# Reading a minibinder interface on an iron-only hydrogenase system regulator

The target is a bacterial iron-only hydrogenase system regulator, or possibly one domain of it. Its binding site consists mostly of beta strands, with adjoining loops.

Target sequence: MKKSIVVIHMHRRRTAAARVQKALTDYGCIIKTRLGIHDGVLDKCSDEGLILLEVVGAPGETRALEKALKACPGVKTKTVAIPL

Starting minibinder, 94 residues: GFNIFLEIPKGEDGNSLIKIFTDDDRLKKFEIKDGKAKEIENKSKSPFDISDVKNYFSQFLNWILEAVKEDDELYELVIEVKKEFYEQFEKLLQ

Backbone model:
């Protein structure tokens, strides 16, 4: 098993959030920690969102999660493998 | 596994809501009042101090910063996530 950090940036949170949430639910078994932060409190024009994941799973499972996230319009992801 | 999703909408109802996903894969919603979190859909009498959630995620973010310190781009991104986390959490406690 490998531990990975996955960073998810949504430029248009209101249009992307449902698809992103579905992907996170579908792969919930490999997501050990999730922190989601939405920026919209001080600037009502902002619709950005950030999600940070601790993922522990087989490399194929992590790639499948990444693919599902990258299929979401306006979503960017970055993954870093972490040595245990 | 431990999942938490913190969302603090502004201006909708006068109360802040926090969404927490736990190891049992159930979405739980909490009302935040006077620094305490009480689950909305469970009549449990065990409110918890929201600062414990802050402390947990502060440790998580610091662990990630140490783990990615050699990647300047990712390190700076996690710094921005940490900054936003604290700003949102301070609004929750007001």
């Amino acid at each position: 098993m490998k531990k990975s950090i996955v960073v998810i940036h949504m430029h248009r949170r209101r249009t992307a959030a449902a698809r992103v949430q579905k992907a996170l639910t579908d792969y919930g078994c490999i997501i050990k920690t999730r922190l989601g932060i939405h920026d919209g409190v001080l600037d009502k024009c902002s619709d950005e969102g950030l999600i940070l994941l601790e993922v522990v799973g087989a490399p194929g499972e992590t790639r499948a999660l990444e693919k599902a996230l990258k299929a979401c319009p306006g979503v960017k992801t970055k993954t870093v493998a972490i040595p245990l | 596994g431990f999942n938490i999703f913190l969302e603090i909408p502004k201006g909708e109802d006068g109360n802040s809501l926090i969404k927490i996903f736990t190891d049992d894969d159930r979405l739980k919603k909490f009302e935040i009042k006077d620094g305490k979190a009480k689950e909305i859909e469970n009549k449990s009498k065990s409110p918890f101090d929201i600062s414990d959630v802050k402390n947990y995620f502060s440790q998580f973010l610091n662990w990630i910063l140490e783990a990615v310190k050699e990647d300047d781009e990712l390190y700076e991104l996690v710094i921005e996530v940490k900054k936003e986390f604290y700003e949102q959490f301070e609004k929750l406690l007001q």

All structures and outcomes described here are computed predictions, and none comes from an experiment.

At the start, Ile4 in the binder's first strand makes a backbone hydrogen bond with target Arg34. The binder's first helix lies across target residues including Ile5, Thr33, Leu35 and Leu52, while its second reaches target Val7 and Leu50. Each variant is made from, and compared with, the best design so far, called the parent sequence.

## The helices and the N-terminal loop

What does Val81Ala, in the binder's second helix, do to binding?

Result: Predicted affinity rises, and the variant becomes the parent sequence. Valine rests against target Leu50, whereas alanine meets target Ile37. The smaller side chain may let the helix settle more comfortably against the target's strands.

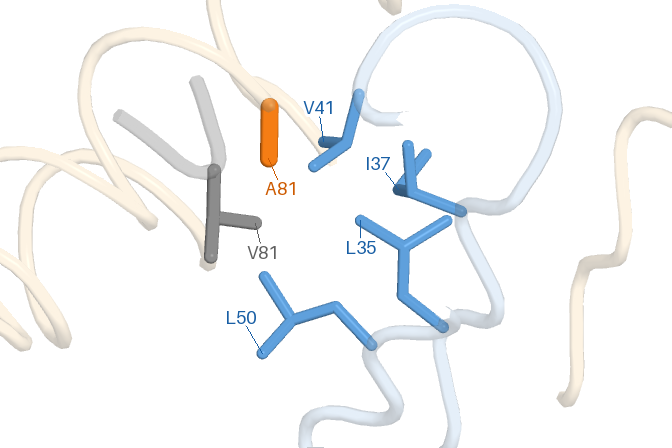
Val81Ala, with the old side chain in gray, the new one in orange, and target Leu35, Ile37, Val41 and Leu50 in blue. Throughout, dashed lines are the polar contacts of just the one model drawn; only those that persist from model to model count as bonds in the text.

How does Leu6Lys/Phe60Arg/Ala81Ile, spanning the binder's first strand and both helices, fare?

Result: It is predicted to bind far more weakly and is dropped. In the parent sequence, binder Leu6 and Phe60 share target Leu35, Phe60 also covers target Leu52 and Leu53, and Ala81 touches target Ile37. The variant cannot be placed reliably. Burying two positive charges among leucines is a plausible cause, but no edit is tested alone.

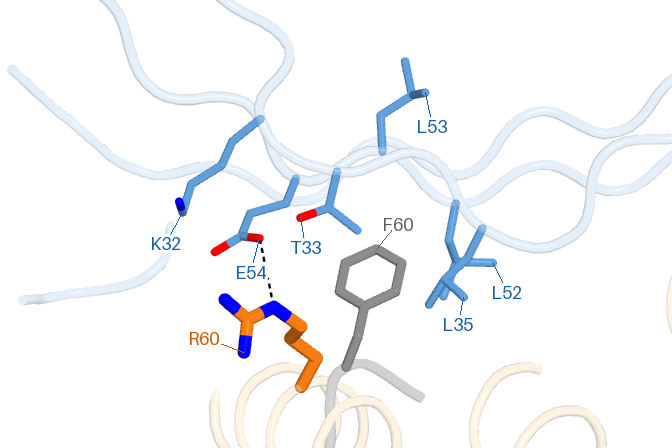
Phe60Arg with target Thr33, Leu35, Leu52, Leu53 and Glu54.

What follows from Asn3Glu, in the binder's N-terminal loop?

Result: Predicted affinity falls, so Asn3 stays. Asparagine sits against target Lys32, while glutamate only grazes it despite their opposite charges. Backbone hydrogen bonds from binder Ile4 to target Lys32 and binder Leu6 to target Arg34 disappear, suggesting that this end of the strand pairing loosens.

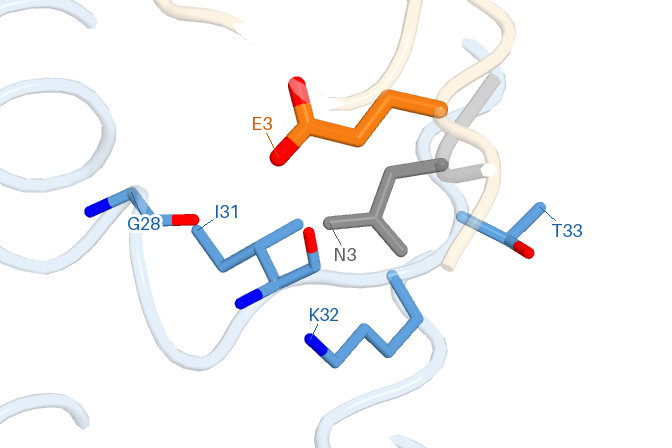
Asn3Glu with target Gly28, Ile31, Lys32 and Thr33.

What is the effect of Leu74Lys, in the binder's second helix?

Result: The variant is predicted to bind more weakly and is set aside. Leucine contacts target Val7 and Lys78; with lysine, no dependable binding arrangement emerges. A positive charge probably suits neither the nonpolar valine nor the neighboring lysine.

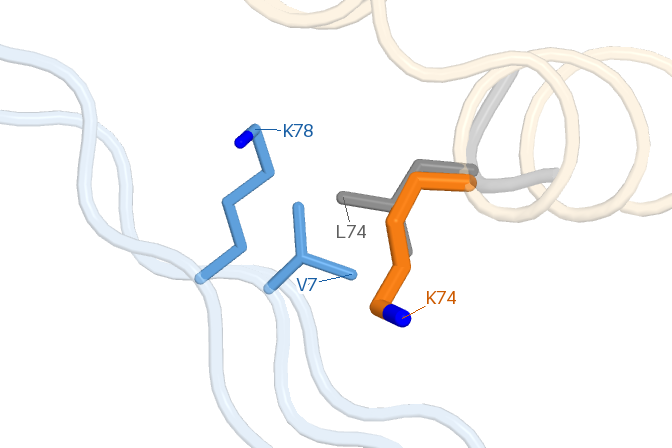
Leu74Lys with target Val7 and Lys78.

Back in the binder's N-terminal loop, how does Asn3Trp compare?

Result: Predicted affinity falls, and the edit is not kept. Tryptophan gives up the contact with target Lys32 and merely brushes target Arg34. The binder shifts and loses the same backbone bonds as with glutamate, so both larger side chains may disturb the pairing.

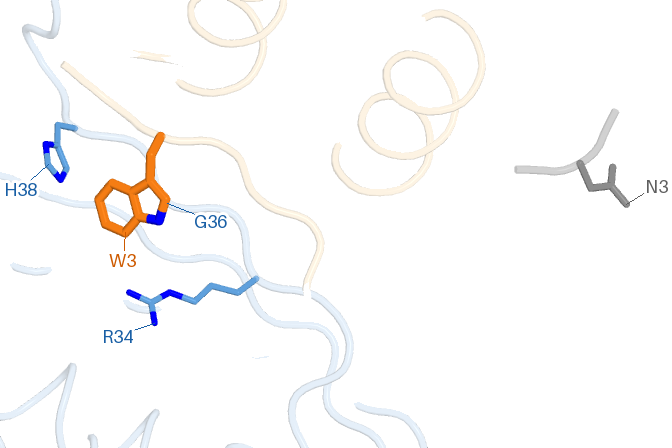
Asn3Trp, with the earlier binder overlaid on the variant's pose, beside target Arg34, Gly36 and His38.

## The first strand and its surroundings

What happens with Pro9Val, in the binder's first strand?

Result: Predicted affinity rises sharply, and the edit joins the parent sequence. Proline hardly reaches target His38, whereas valine rests on it. Binder Ile8 and Lys10 gain backbone hydrogen bonds to that histidine, and Lys10 adds a salt bridge to target Asp39. Proline lacks an amide hydrogen and restricts the backbone, so strand-favoring valine probably lets the pairing extend.

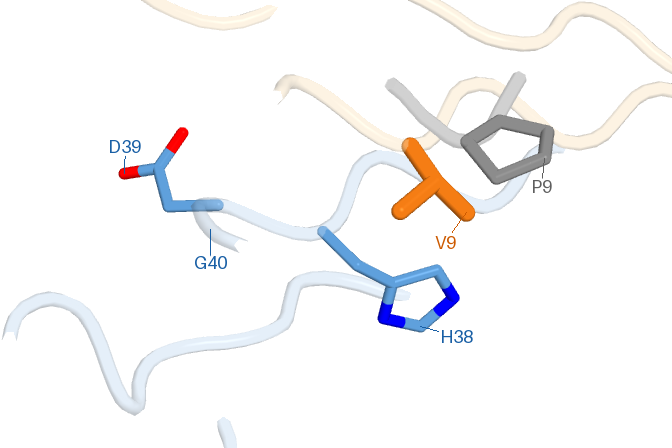
Pro9Val with target His38, Asp39 and Gly40.

What does Gly11Tyr/Val68Ile/Asp71Ser, in the binder's first strand and the loop between its helices, do?

Result: This variant is predicted to bind more tightly, and all three edits carry forward. Glycine only skims target Val41, while tyrosine lies against target Gly40 and Leu42. Binder position 68 remains in marginal contact with target Val80. Ser71 gives up a salt bridge to target Lys78, which binder Asp72 takes over, and the bridge from binder Lys10 to target Asp39 is lost. The tyrosine's added surface may help, but the credit cannot be divided.

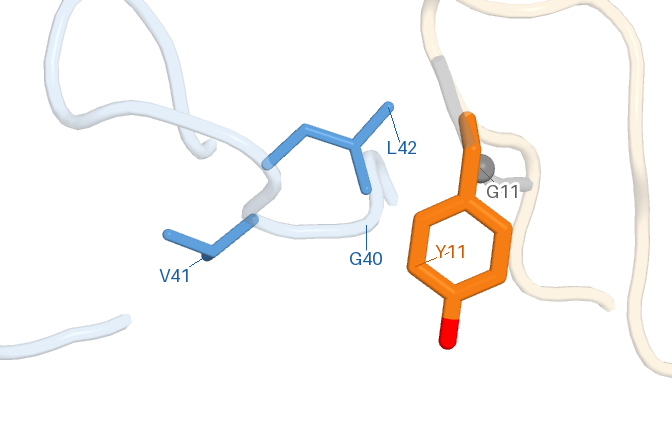
Gly11Tyr with target Gly40, Val41 and Leu42.

How does Lys10Leu/Ile18Val/Tyr56His, in the binder's first strand, second strand and first helix, fare?

Result: Predicted affinity is about the same, and the parent sequence stands. Leu10 keeps the backbone bonds to target His38 and Gly40 and adds contact with target Ile37, while binder Val9 loses its packing on target His38. Neither residue at binder position 18 steadily touches the target. His56 loses tyrosine's hydrogen bond and close contact with target Thr33. These changes could be individually minor or could offset each other.

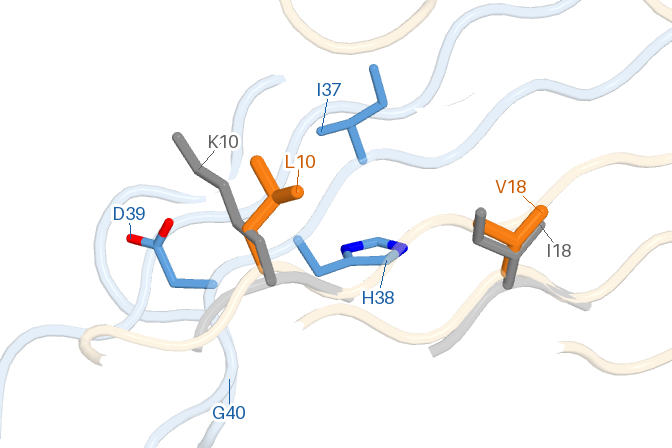
Lys10Leu and Ile18Val with target Ile37, His38, Asp39 and Gly40.

What does the binder edit Lys10Leu do alone?

Result: Predicted affinity holds level, and Lys10 stays. The backbone bonds to target His38 and Gly40 persist, so this position seems to work through its main chain. Binder Val9 again loses contact with target His38, suggesting that the earlier gain from valine owes more to backbone pairing than to packing.

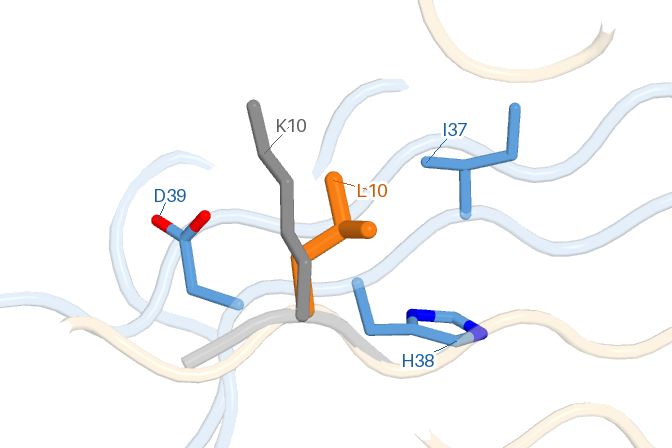
Lys10Leu with target Ile37, His38 and Asp39.

What about Asn3Ser, just before the binder's first strand?

Result: The variant is predicted to bind about as tightly and is not adopted. Serine keeps the contact with target Lys32 and hydrogen-bonds to the backbone of target Ile31. Binder Ile4 gains backbone bonds to target Lys32 and Arg34, while binder Glu7 and Val9 stop packing against target His38. Taken with glutamate and tryptophan, this suggests a preference for small, neutral polar residues here.

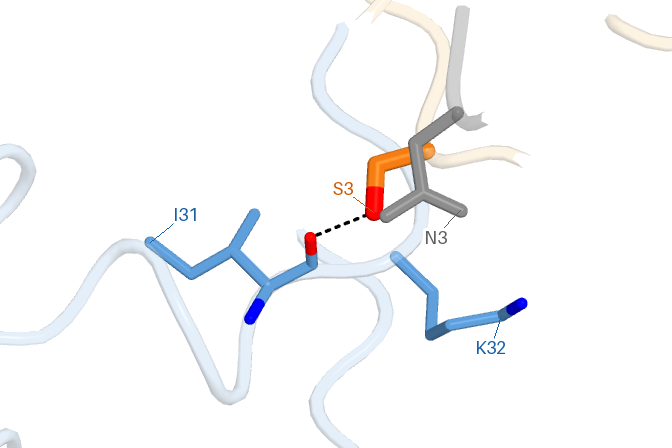
Asn3Ser with target Ile31 and Lys32.

How does binding respond to Ile8Trp, within the binder's first strand?

Result: Predicted affinity falls, so Ile8 remains. Both residues touch target Ile37 and make backbone bonds to target Gly36 and His38. Elsewhere, binder Glu7 gains a salt bridge to target Arg34 and binder Lys10 meets target Ile37, but Glu7 and Val9 leave target His38, and binder Val78 leaves target Leu52. Since Asn3Ser tolerates the same histidine losses, the bulky ring may do its harm by unsettling the second helix.

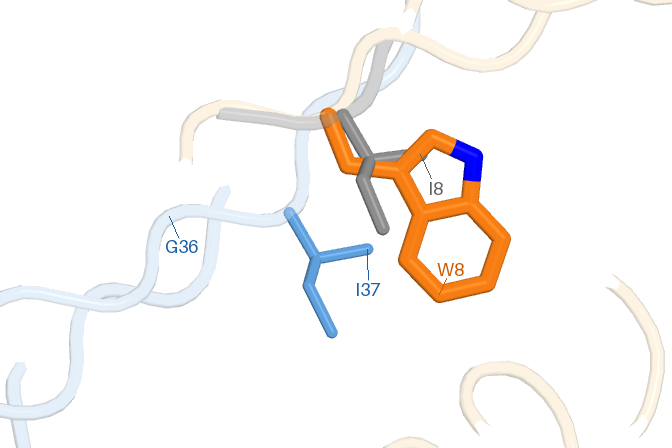
Ile8Trp with target Gly36 and Ile37.

## The first helix and the binder's loops

What comes of Ile64Val, in the binder's first helix?

Result: Predicted affinity is essentially unchanged, and the parent sequence is retained. Valine contacts target Ile5 and Leu52 just as isoleucine does. Both are nonpolar and beta-branched, and the extra carbon appears dispensable.

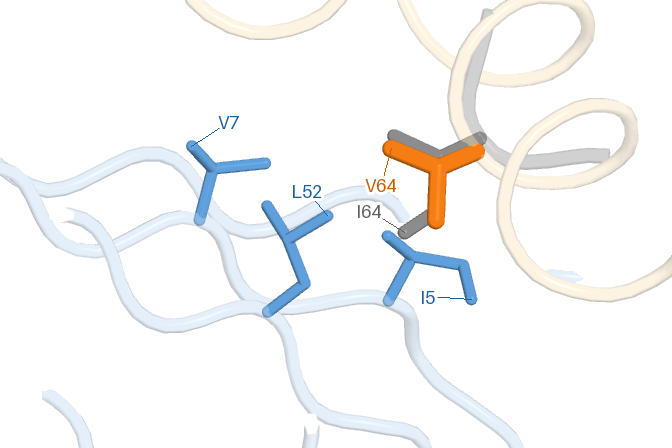
Ile64Val with target Ile5, Val7 and Leu52.

What does Glu7Leu/Phe60Asp/Asp72Tyr, in the binder's first strand, first helix and the following loop, do?

Result: Predicted affinity falls steeply, and the edits are discarded. In the parent sequence, Glu7 touches target His38, Phe60 covers the target's leucine patch, and Asp72 pairs with target Lys78. The variant has no trustworthy modelled placement. Both variants with a charge at binder position 60 fare badly, which suggests a need for a nonpolar residue, although each carries other edits.

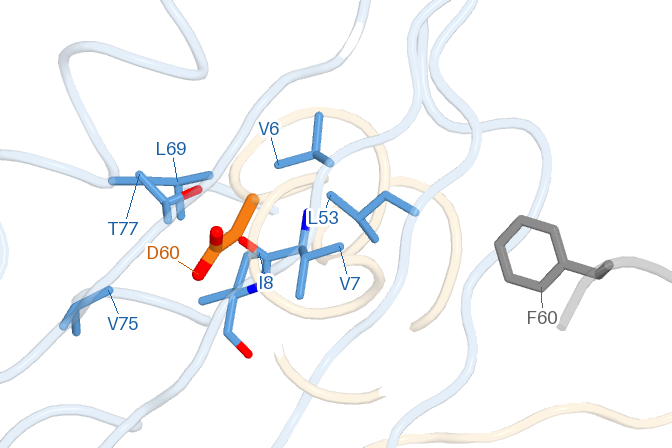
Phe60Asp, overlaid on the earlier design's pose, with target residues including Val6, Val7, Ile8 and Leu53.

How does Glu12His/Asp13Phe/Ile64Leu, in the loop after the binder's first strand and in its first helix, compare?

Result: It is predicted to bind much more weakly and is not carried forward. Beforehand, Glu12 lies near the like-charged target Asp43, Asp13 grazes target Leu42, and Ile64 contacts target Ile5 and Leu52. Afterward, the binder's placement is uncertain. The contacts do not explain so large a loss, and no single edit can be blamed.

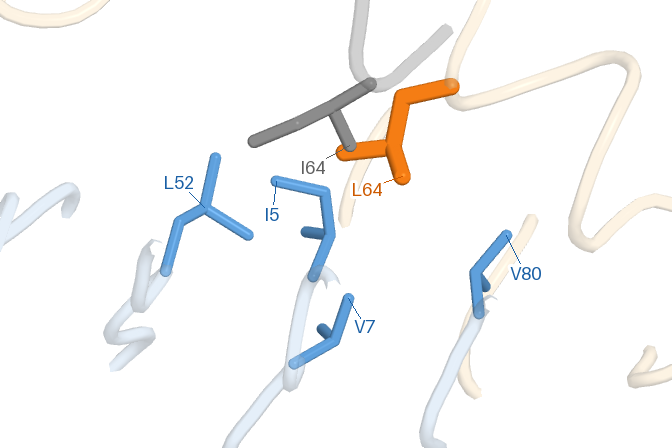
Ile64Leu with target Ile5, Val7, Leu52 and Val80.

## Polar side chains along the interface

What does Tyr56His, in the binder's first helix, do on its own?

Result: Predicted affinity barely moves, and Tyr56 stays. Tyrosine lies against target Thr33 and hydrogen-bonds to it, while the shorter histidine scarcely reaches it. That bond seems to add little, perhaps because water can replace it.

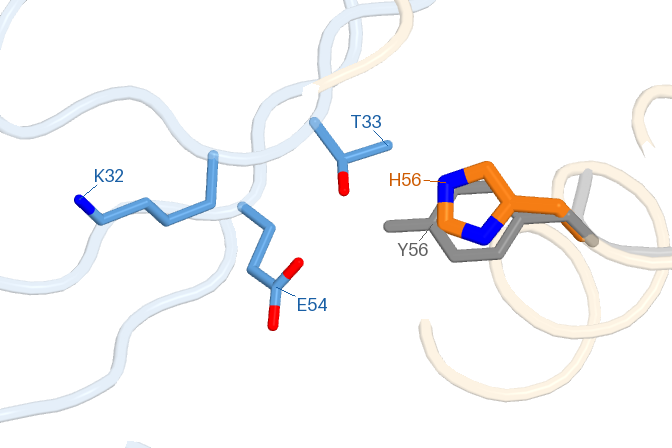
Tyr56His with target Lys32, Thr33 and Glu54.

What is the effect of Lys10Arg, in the binder's first strand?

Result: Predicted binding is much the same, leaving the parent sequence in place. Arginine, like lysine and leucine, makes backbone bonds to target His38 and Gly40, supporting the view that the side chain matters little here.

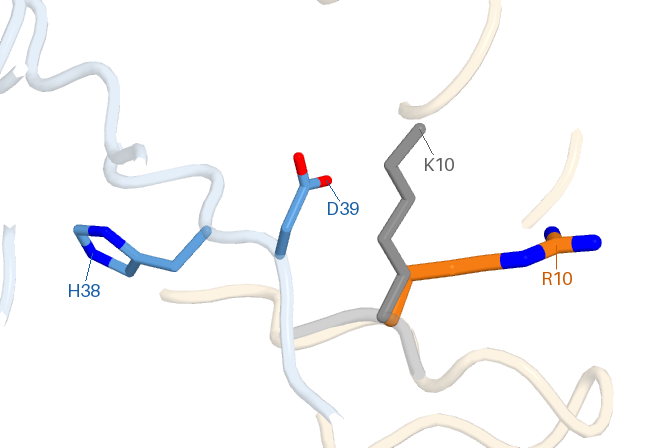
Lys10Arg with target His38 and Asp39.

How does Glu7Asp, in the same binder strand, fare?

Result: Predicted affinity stays about level, and Glu7 is kept. The shorter acid trades contact with target His38 for a salt bridge to target Arg34, and binder Ile4 gains backbone bonds to target Lys32 and Arg34. The contacts do not show why these additions bring no net gain.

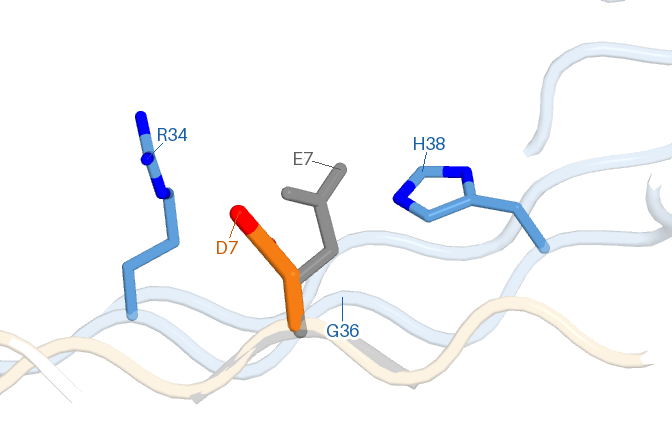
Glu7Asp with target Arg34, Gly36 and His38.

## The whole interface

The best design overall carries Pro9Val/Gly11Tyr/Val68Ile/Asp71Ser/Val81Ala. It is predicted to bind far more tightly than the starting design, and its interface is modelled with confidence.

Final sequence: GFNIFLEIVKYEDGNSLIKIFTDDDRLKKFEIKDGKAKEIENKSKSPFDISDVKNYFSQFLNWILEAIKESDELYELVIEAKKEFYEQFEKLLQ

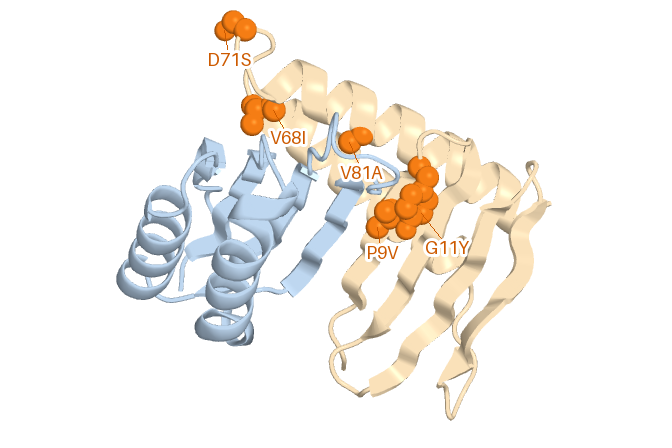
The final complex, with the target in pale blue, the binder in pale orange, and side chains that differ from the start as orange spheres.

The predictions favor a continuous binder strand, with Leu6, Ile8 and Lys10 pairing through their backbones with target Arg34, Gly36, His38 and Gly40. In the binder, they favor valine over proline at position 9, isoleucine over tryptophan at 8, and a small, neutral polar residue at 3. Position 10 accepts varied side chains, and position 7 either acid. Tyr11 extends the interface to target Leu42, though its own contribution is untested.

They also favor nonpolar cover for target Ile5, Val7, Leu35 and Leu52. Binder Phe57, Phe60 and Trp63 supply aromatic rings, and Leu61, Ile64, Leu74 and Val78 supply aliphatic groups, with valine also acceptable at 64 and a small alanine preferred at 81. Nearby, the acidic binder residues Asp72 and Glu73 pair with target Lys78 and Lys76. The changes to avoid, on these predictions, are a charge at binder position 60, lysine at 74, and proline or excess bulk where the strands pair.